The target is the large ribosomal subunit protein bL9 from Buchnera aphidicola, possibly one domain of it: MKVILISKVYNIGLIGDEVEVNAGYARNFLIPSGKAVIANKKNLDILHEQRKQKAQESYNKFVLSKAKAEKIKSLQPIIIFSKSGEGGKLFGSIGIRDIIKSIRILGIKLNKSDFKLPSGTLRTIGEHVVLFNPHKDVCENITLKIVSER

The starting design is a 74-residue minibinder: YREYLSAVYTLMNASKDPEYRRRARATERLVRRLRRMEERGASSRRRERAIDRIERRIQQLLQRLEQIQAAESQ

Modelled complex:
Amino acid sequence: MKVILISKVYNIGLIGDEVEVNAGYARNFLIPSGKAVIANKKNLDILHEQRKQKAQESYNKFVLSKAKAEKIKSLQPIIIFSKSGEGGKLFGSIGIRDIIKSIRILGIKLNKSDFKLPSGTLRTIGEHVVLFNPHKDVCENITLKIVSER
Amino acid sequence: YREYLSAVYTLMNASKDPEYRRRARATERLVRRLRRMEERGASSRRRERAIDRIERRIQQLLQRLEQIQAAESQ
Repeated sequence: MKVILISKVYNIGLIGDEVEVNAGYARNFLIPSGKAVIANKKNLDILHEQRKQKAQESYNKFVLSKAKAEKIKSLQPIIIFSKSGEGGKLFGSIGIRDIIKSIRILGIKLNKSDFKLPSGTLRTIGEHVVLFNPHKDVCENITLKIVSER
Repeated sequence: YREYLSAVYTLMNASKDPEYRRRARATERLVRRLRRMEERGASSRRRERAIDRIERRIQQLLQRLEQIQAAESQ
């Protein structure tokens, strides 16, 4: 008897697997406990369409994140004007909020969680590298150039 | 003001195409004009119109840059 698993079943399979099992095991345990459904054409078609849609949604998120990363990389170095004193030290500091603010004007939607500052906030003029991580599978080093406004 | 100037300089460095760079320099002049308007206390309506023009120019630069990059990929 073929069934489709709707939860992980030890030694049988994972969610979404079509497996063949003893009919008694399916009728008396897997189906009544809600761990599987009968692998008929209707249920297979529904599950196939759901998996296709979820895969498409996940891929779309990855593609959008990758496109953002590539667009930012093509605009490197990102220029940030700031006030500085003697020796190239900034009067304040440049944080994630400041970086996002500068990039959003370029038409790229960003979240604070998308950027990481491995060295903390930036306090000097010159080139700096920050991490852009909008997706678990998308992680890029982005070069900033902090320029004195005076 | 600093955000717009930062954006224009970032875009100015993104391509060496002469027309693109001319458009970027023209946009820089608009941004610097906005700063002077703010220093003189220009009306809110005039500032909003200036900002709208700057934002439109930045979008045009971004579109042009995308075209240039697509051509370089072929």

The site on the target combines strand residues I78, I79, I80 and F81 with helix residues K71, S74, L75, K101, S102, I105 and L106, and loop residues P77 and E149. Binder helix 1 lies across this largely hydrophobic surface, with helices 2 and 3 adding further contacts. All structures and binding effects here come from computation rather than measurement. Substitutions always refer to the binder.

## Trial 1: Y1→F, T10→N

Y1 only grazes target E149. T10, in helix 1, rests against target L75 and I78 and hydrogen-bonds to the backbone of I79. The variant comes out behind the starting design in the prediction, with no reliable binding pose. Asparagine lacks threonine's methyl group and may suit this hydrophobic spot less well, but the two substitutions cannot be separated.

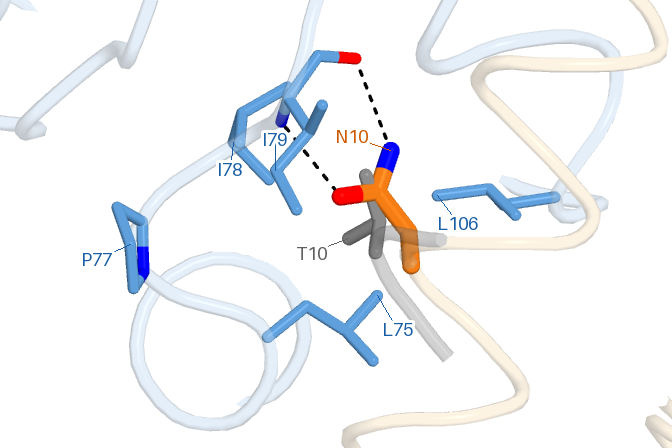
T10→N near target L75, I78 and I79, with the old side chain gray, the new one orange and target residues blue. Throughout, dashed lines are the polar contacts of just the one model drawn; the discussion ignores those that don't recur across predictions.

## Trial 2: L61→A

L61 lies in helix 3 and makes no lasting contact with the target. Predicted affinity is about the same, and the starting design remains the running best. A61 is equally uninvolved. Binder R2 loses its packing against target E149, apparently at little cost.

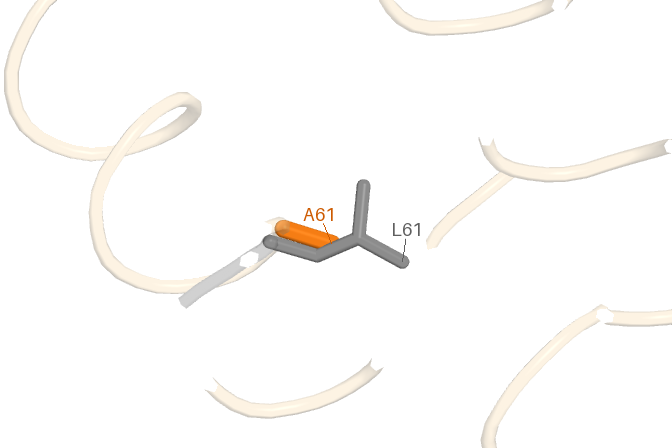
L61→A, with no target residue near enough to draw.

## Trial 3: D17→N

This substitution removes a negative charge from a binder loop that has no steady hold on the target. The prediction comes out level, and D17 stays. N17 does not engage the target either, so the charge here probably matters little.

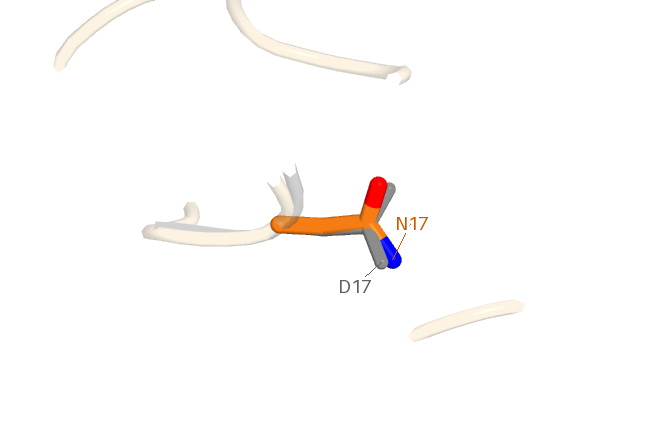
D17→N, with no target residue in drawing range.

## Trial 4: Y1→W, R2→K, A7→L

Y1 brushes target E149. R2 lies against target F81 and forms a salt bridge with E149, close to the like-charged K83. A7 nestles against target I105 and L106. Predicted affinity is lower, and the variant cannot be placed with confidence. Leucine may be too large for the space alanine fills, though either of the other substitutions could contribute.

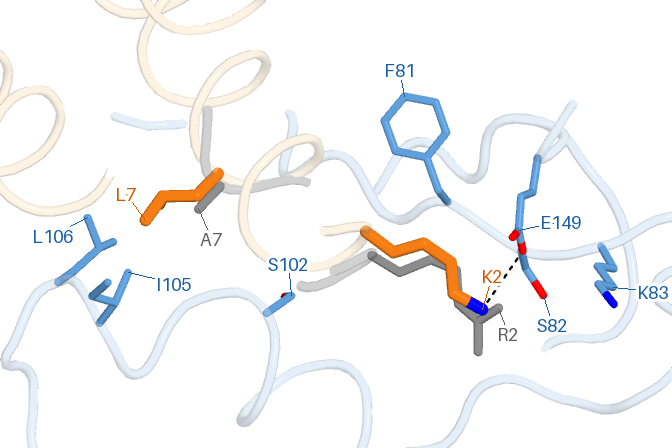
R2→K and A7→L, with target F81, K83, I105, L106 and E149.

## Trial 5: Y1→A

The binder's first residue, only lightly touching target E149, loses its aromatic ring. This design comes out far ahead in the prediction and becomes the running best. A1 has no persistent target contact, so the contacts do not explain the gain. One possibility is that a bulky terminal residue hinders the seating of helix 1.

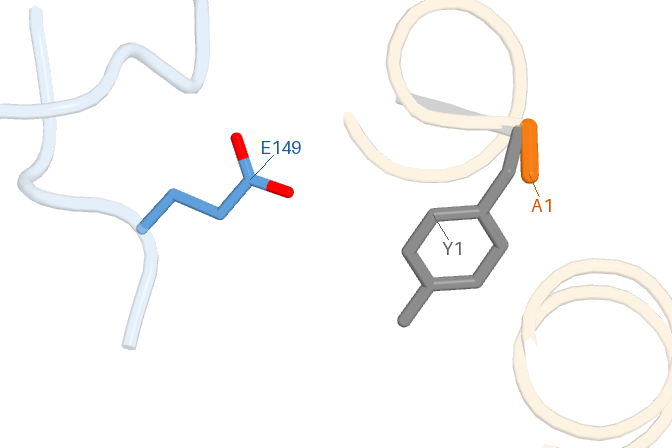
Y1→A beside target E149.

## Trial 6: A7→L, Y9→F, A14→E

Along helix 1, A7 meets target I105 and L106, Y9 lies on target I79 and F81, and A14 just reaches target L75. Predicted affinity is much lower, and no dependable pose emerges. A second setback involving A7→L fits the idea of crowding, but placing a charge near target L75 could also be costly.

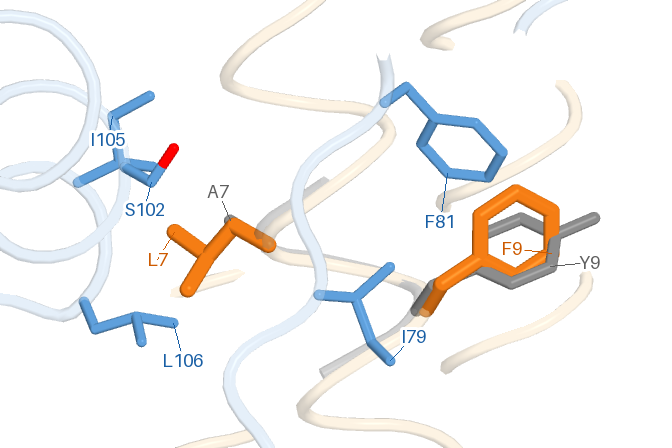
A7→L and Y9→F overlaid on the earlier design's pose, with target I79, F81, I105 and L106.

## Trial 7: Q67→R

Q67, in helix 3, has no regular partner on the target. Adding a positive charge here leaves predicted affinity essentially unchanged, and the running best keeps glutamine. R67 finds no partner either, which probably accounts for the indifference.

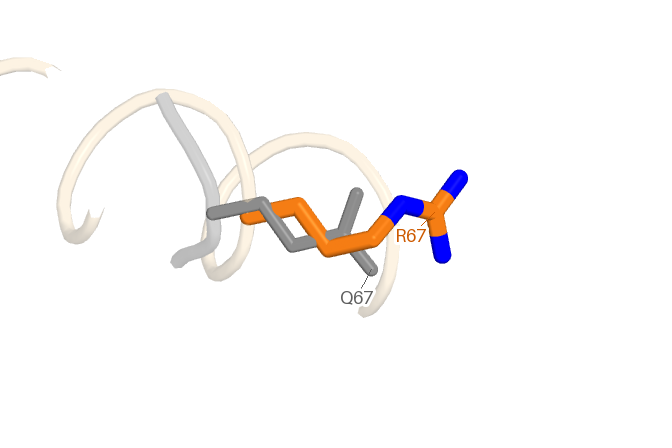
Q67→R, with no target residue close enough to show.

## Trial 8: S6→H, R35→T, L62→V

S6 hydrogen-bonds to the backbone of target F81. R35, in helix 2, forms a salt bridge with target E149, and L62, in helix 3, leans on target L106. The combination comes out behind in the prediction.

H6 keeps the backbone bond, packs against target I80, F81 and S102, and adds a hydrogen bond to S102. However, T35 loses the salt bridge, V62 only skims target K71 and L106, and binder R2 no longer packs against target F81 and E149 or sits near K83. These losses may outweigh whatever histidine offers.

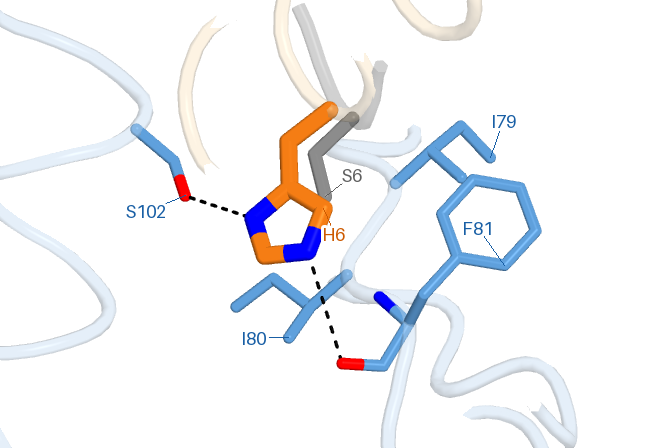
S6→H among target I79, I80, F81 and S102.

## Trial 9: S6→N, Y9→A

Both positions face the target strand, where S6 bonds to the F81 backbone and Y9 covers I79 and F81. Predicted affinity is higher, and both substitutions join A1 in the running best.

N6 preserves the backbone bond, gains a hydrogen bond to target S102 and fits against I79 and I80. A9 still touches target I79 and F81, while binder R2 loses its packing on target E149. The asparagine amide, both a donor and an acceptor, plausibly suits the gap between strand and helix, but its effect is not separated from removing the tyrosine ring.

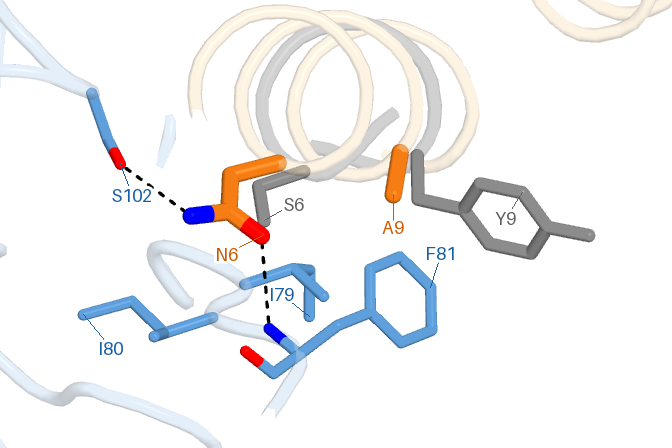
S6→N and Y9→A, with target I79, I80, F81 and S102.

## Trial 10: D52→E, Q67→R, Q69→R

In helix 3, D52 and Q67 have no stable target contacts, and Q69 glances off target S74. The variant comes out ahead in the prediction, and all three substitutions carry forward. R69 lies against target S74 and hydrogen-bonds to both its side chain and its backbone, while E52 and R67 remain unengaged. The longer reach of R69 is a possible explanation, especially as Q67→R was neutral alone, but this trial does not isolate it.

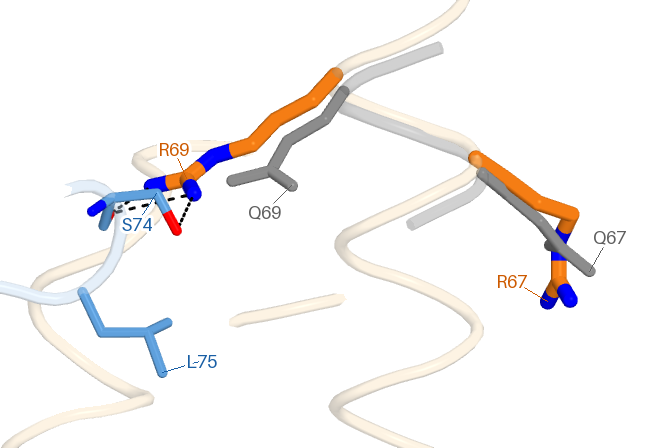
Q69→R and Q67→R, with target S74 and L75.

## Trial 11: L11→R, A14→M, R69→K

L11 sits against target L106, A14 is at the edge of target L75, and R69 bonds to target S74. The result falls far behind in the prediction, without a trustworthy pose. Possible causes include a charge on the hydrophobic patch, extra bulk at position 14 and lysine's more limited hydrogen-bonding geometry.

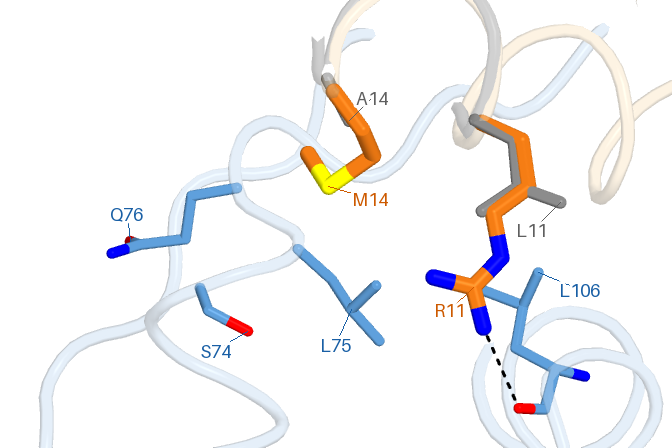
L11→R and A14→M near target S74, L75 and L106.

## Trial 12: L62→W

A large aromatic ring replaces the binder leucine that rests on target L106. Predicted affinity is lower. W62 nevertheless reaches target K71, L75 and L106 and hydrogen-bonds to the L106 backbone, so the contacts alone do not explain the loss. The ring may fit only at the expense of the surrounding helix packing.

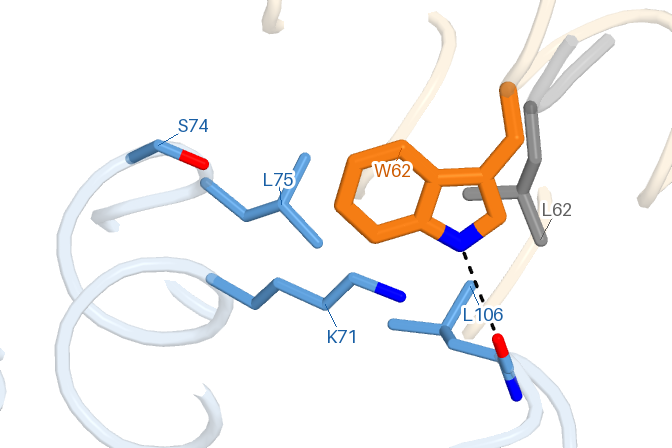
L62→W with target K71, S74, L75 and L106.

## Trial 13: A7→S, R69→A

A7 is tucked against target I105 and L106, and R69 holds target S74 through hydrogen bonds. In the prediction, the pair comes out behind the running best. S7 retains the packing and adds a bond to the backbone of target S102, whereas A69 loses touch with the target. The cost could come from the missing S74 bonds, from a hydroxyl in hydrophobic surroundings, or from both.

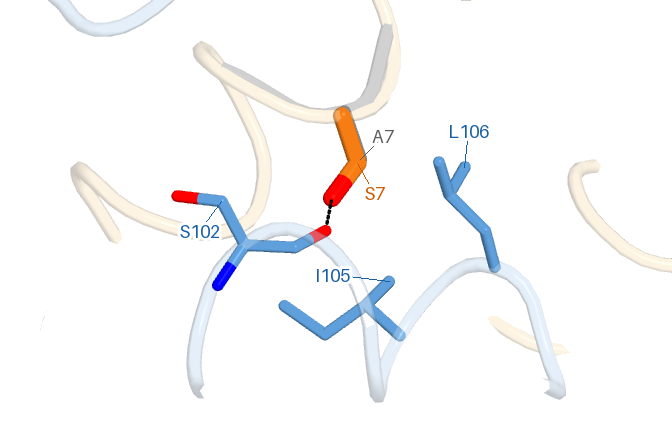
A7→S beside target S102, I105 and L106.

## Trial 14: Y4→I, T10→I, Q59→I

Y4 contacts target I105, T10 combines packing on target L75 and I78 with a bond to the I79 backbone, and Q59 has no consistent contact. With three isoleucines in their place, predicted affinity is lower.

Binder I4 still meets target I105, and binder I59 stays out of the interface. I10 extends its packing to target I79 and L106 but cannot form the backbone bond. Together with trial 1, this suggests that threonine's mix of hydroxyl and methyl suits the position, although neither trial changes it alone.

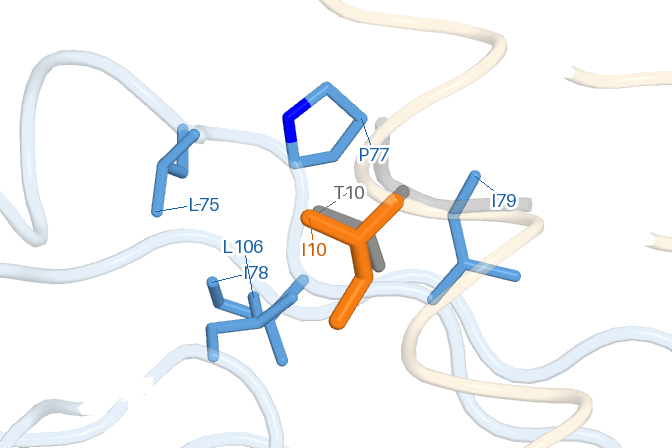
T10→I among target L75, I78, I79 and L106.

## Trial 15: Y4→K, L11→N, E66→M

Y4 and L11 cover target I105 and L106 respectively, and E66 makes slight contact with target K71. This variant comes out far behind in the prediction, and its placement is uncertain. Putting polar groups against the hydrophobic pair is a likely liability, echoing trial 11, though the share of each substitution is unknown.

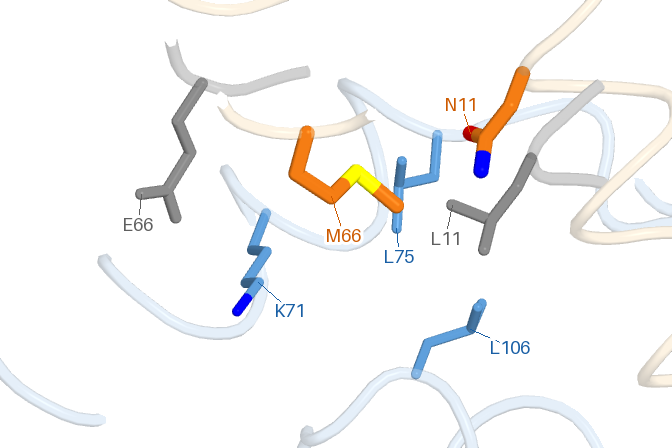
E66→M and L11→N superimposed on the earlier design's pose, with target K71, L75 and L106.

## Trial 16: E3→L, Y4→F

E3 lies along target K101 and I105, and Y4 also touches I105. Predicted affinity holds about steady, so the running best is unchanged. L3 and F4 keep the same partners, suggesting that nonpolar contact matters more here than the carboxylate or the hydroxyl.

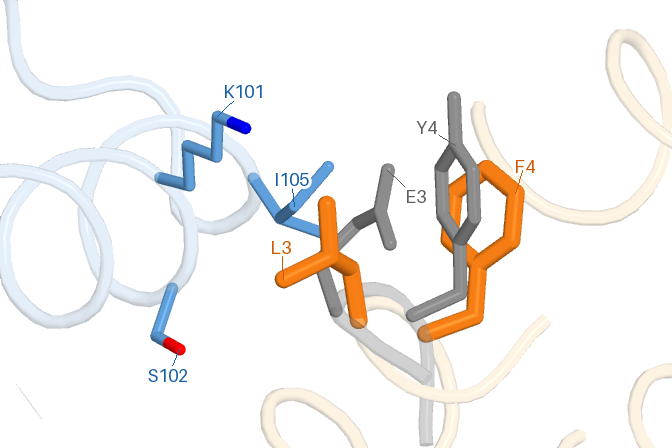
E3→L and Y4→F with target K101, S102 and I105.

## Trial 17: N6→L, A14→M

N6 bonds to target S102 and the F81 backbone while touching I79 and I80, and A14 grazes target L75. Predicted affinity is far lower, with no convincing pose. Leucine is similar to asparagine in size, but its side chain cannot hydrogen-bond, which could leave target polar groups unsatisfied. A14→M also features in the large loss of trial 11, so it remains a suspect too.

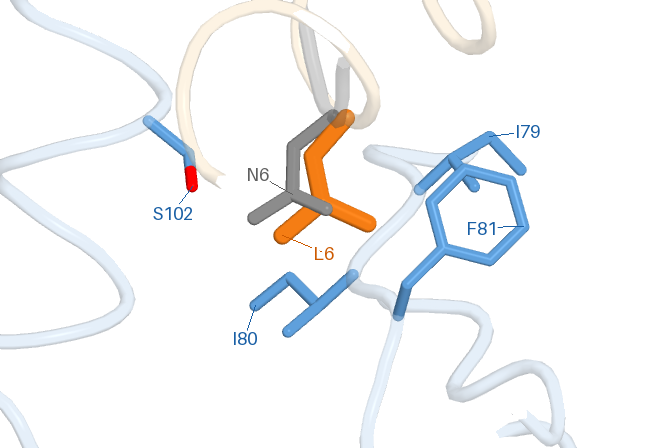
N6→L laid over the earlier design's pose, with target I79, I80, F81 and S102.

## Trial 18: R2→H, E66→S

In the running best, R2 only brushes target F81 and E149, and E66 scarcely reaches target K71. The prediction is roughly a tie, and neither substitution is kept. H2 rests on target F81 and bonds to its backbone, S66 has no lasting contact, and binder N6 loses its packing against target I79. These gains and losses may cancel, or may simply be minor.

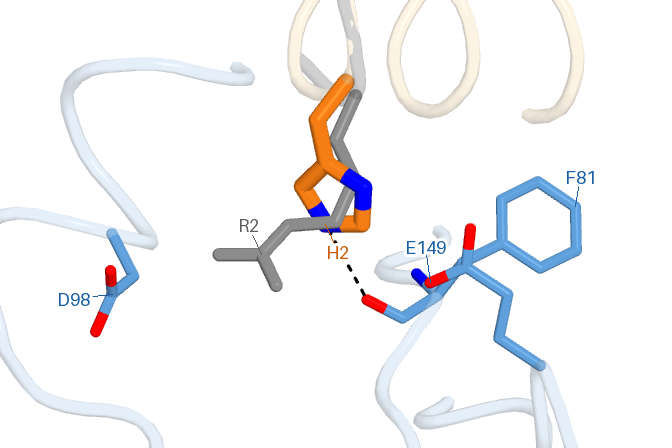
R2→H with target F81, D98 and E149.

## The final design

The overall best is the design from trial 10, carrying Y1→A, S6→N, Y9→A, D52→E, Q67→R and Q69→R. It comes out far ahead of the start in the prediction, and its interface is modelled with confidence.

Its sequence is: AREYLNAVATLMNASKDPEYRRRARATERLVRRLRRMEERGASSRRRERAIERIERRIQQLLQRLERIRAAESQ

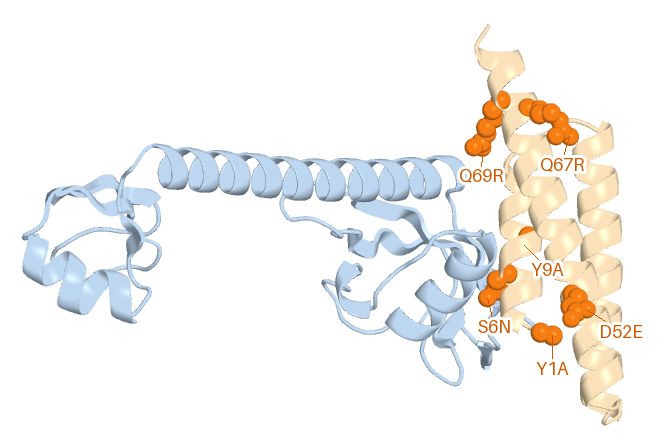
The final complex, with the target pale blue, the binder pale orange and side chains that differ from the start as orange spheres.

## What this target wants

The predictions favor a binder whose helix 1 covers the hydrophobic surface while hydrogen-bonding to the target strand. Asparagine at binder position 6 links the target's F81 backbone and S102, and threonine at position 10 bonds to the target's I79 backbone while packing against L75 and I78.

Around these polar anchors, the favored contacts are nonpolar. Binder L5 rests on target F81, and alanine suffices at position 9. Binder Y4, A7, L11, I58 and L62 cover the target's I105 and L106 patch, with leucine and phenylalanine tolerated at positions 3 and 4. At the margins, binder R35 pairs with target E149 and binder R69 bonds to target S74.

The clearest single preference is for alanine over tyrosine at binder position 1, and the clearest substitution to avoid is tryptophan at 62. Less certainly, since these changes come in combinations, the predictions disfavor bulk at 7 and 14, polar or charged residues at 11, and purely hydrophobic side chains at 6 and 10. Added contacts alone do not ensure higher predicted affinity.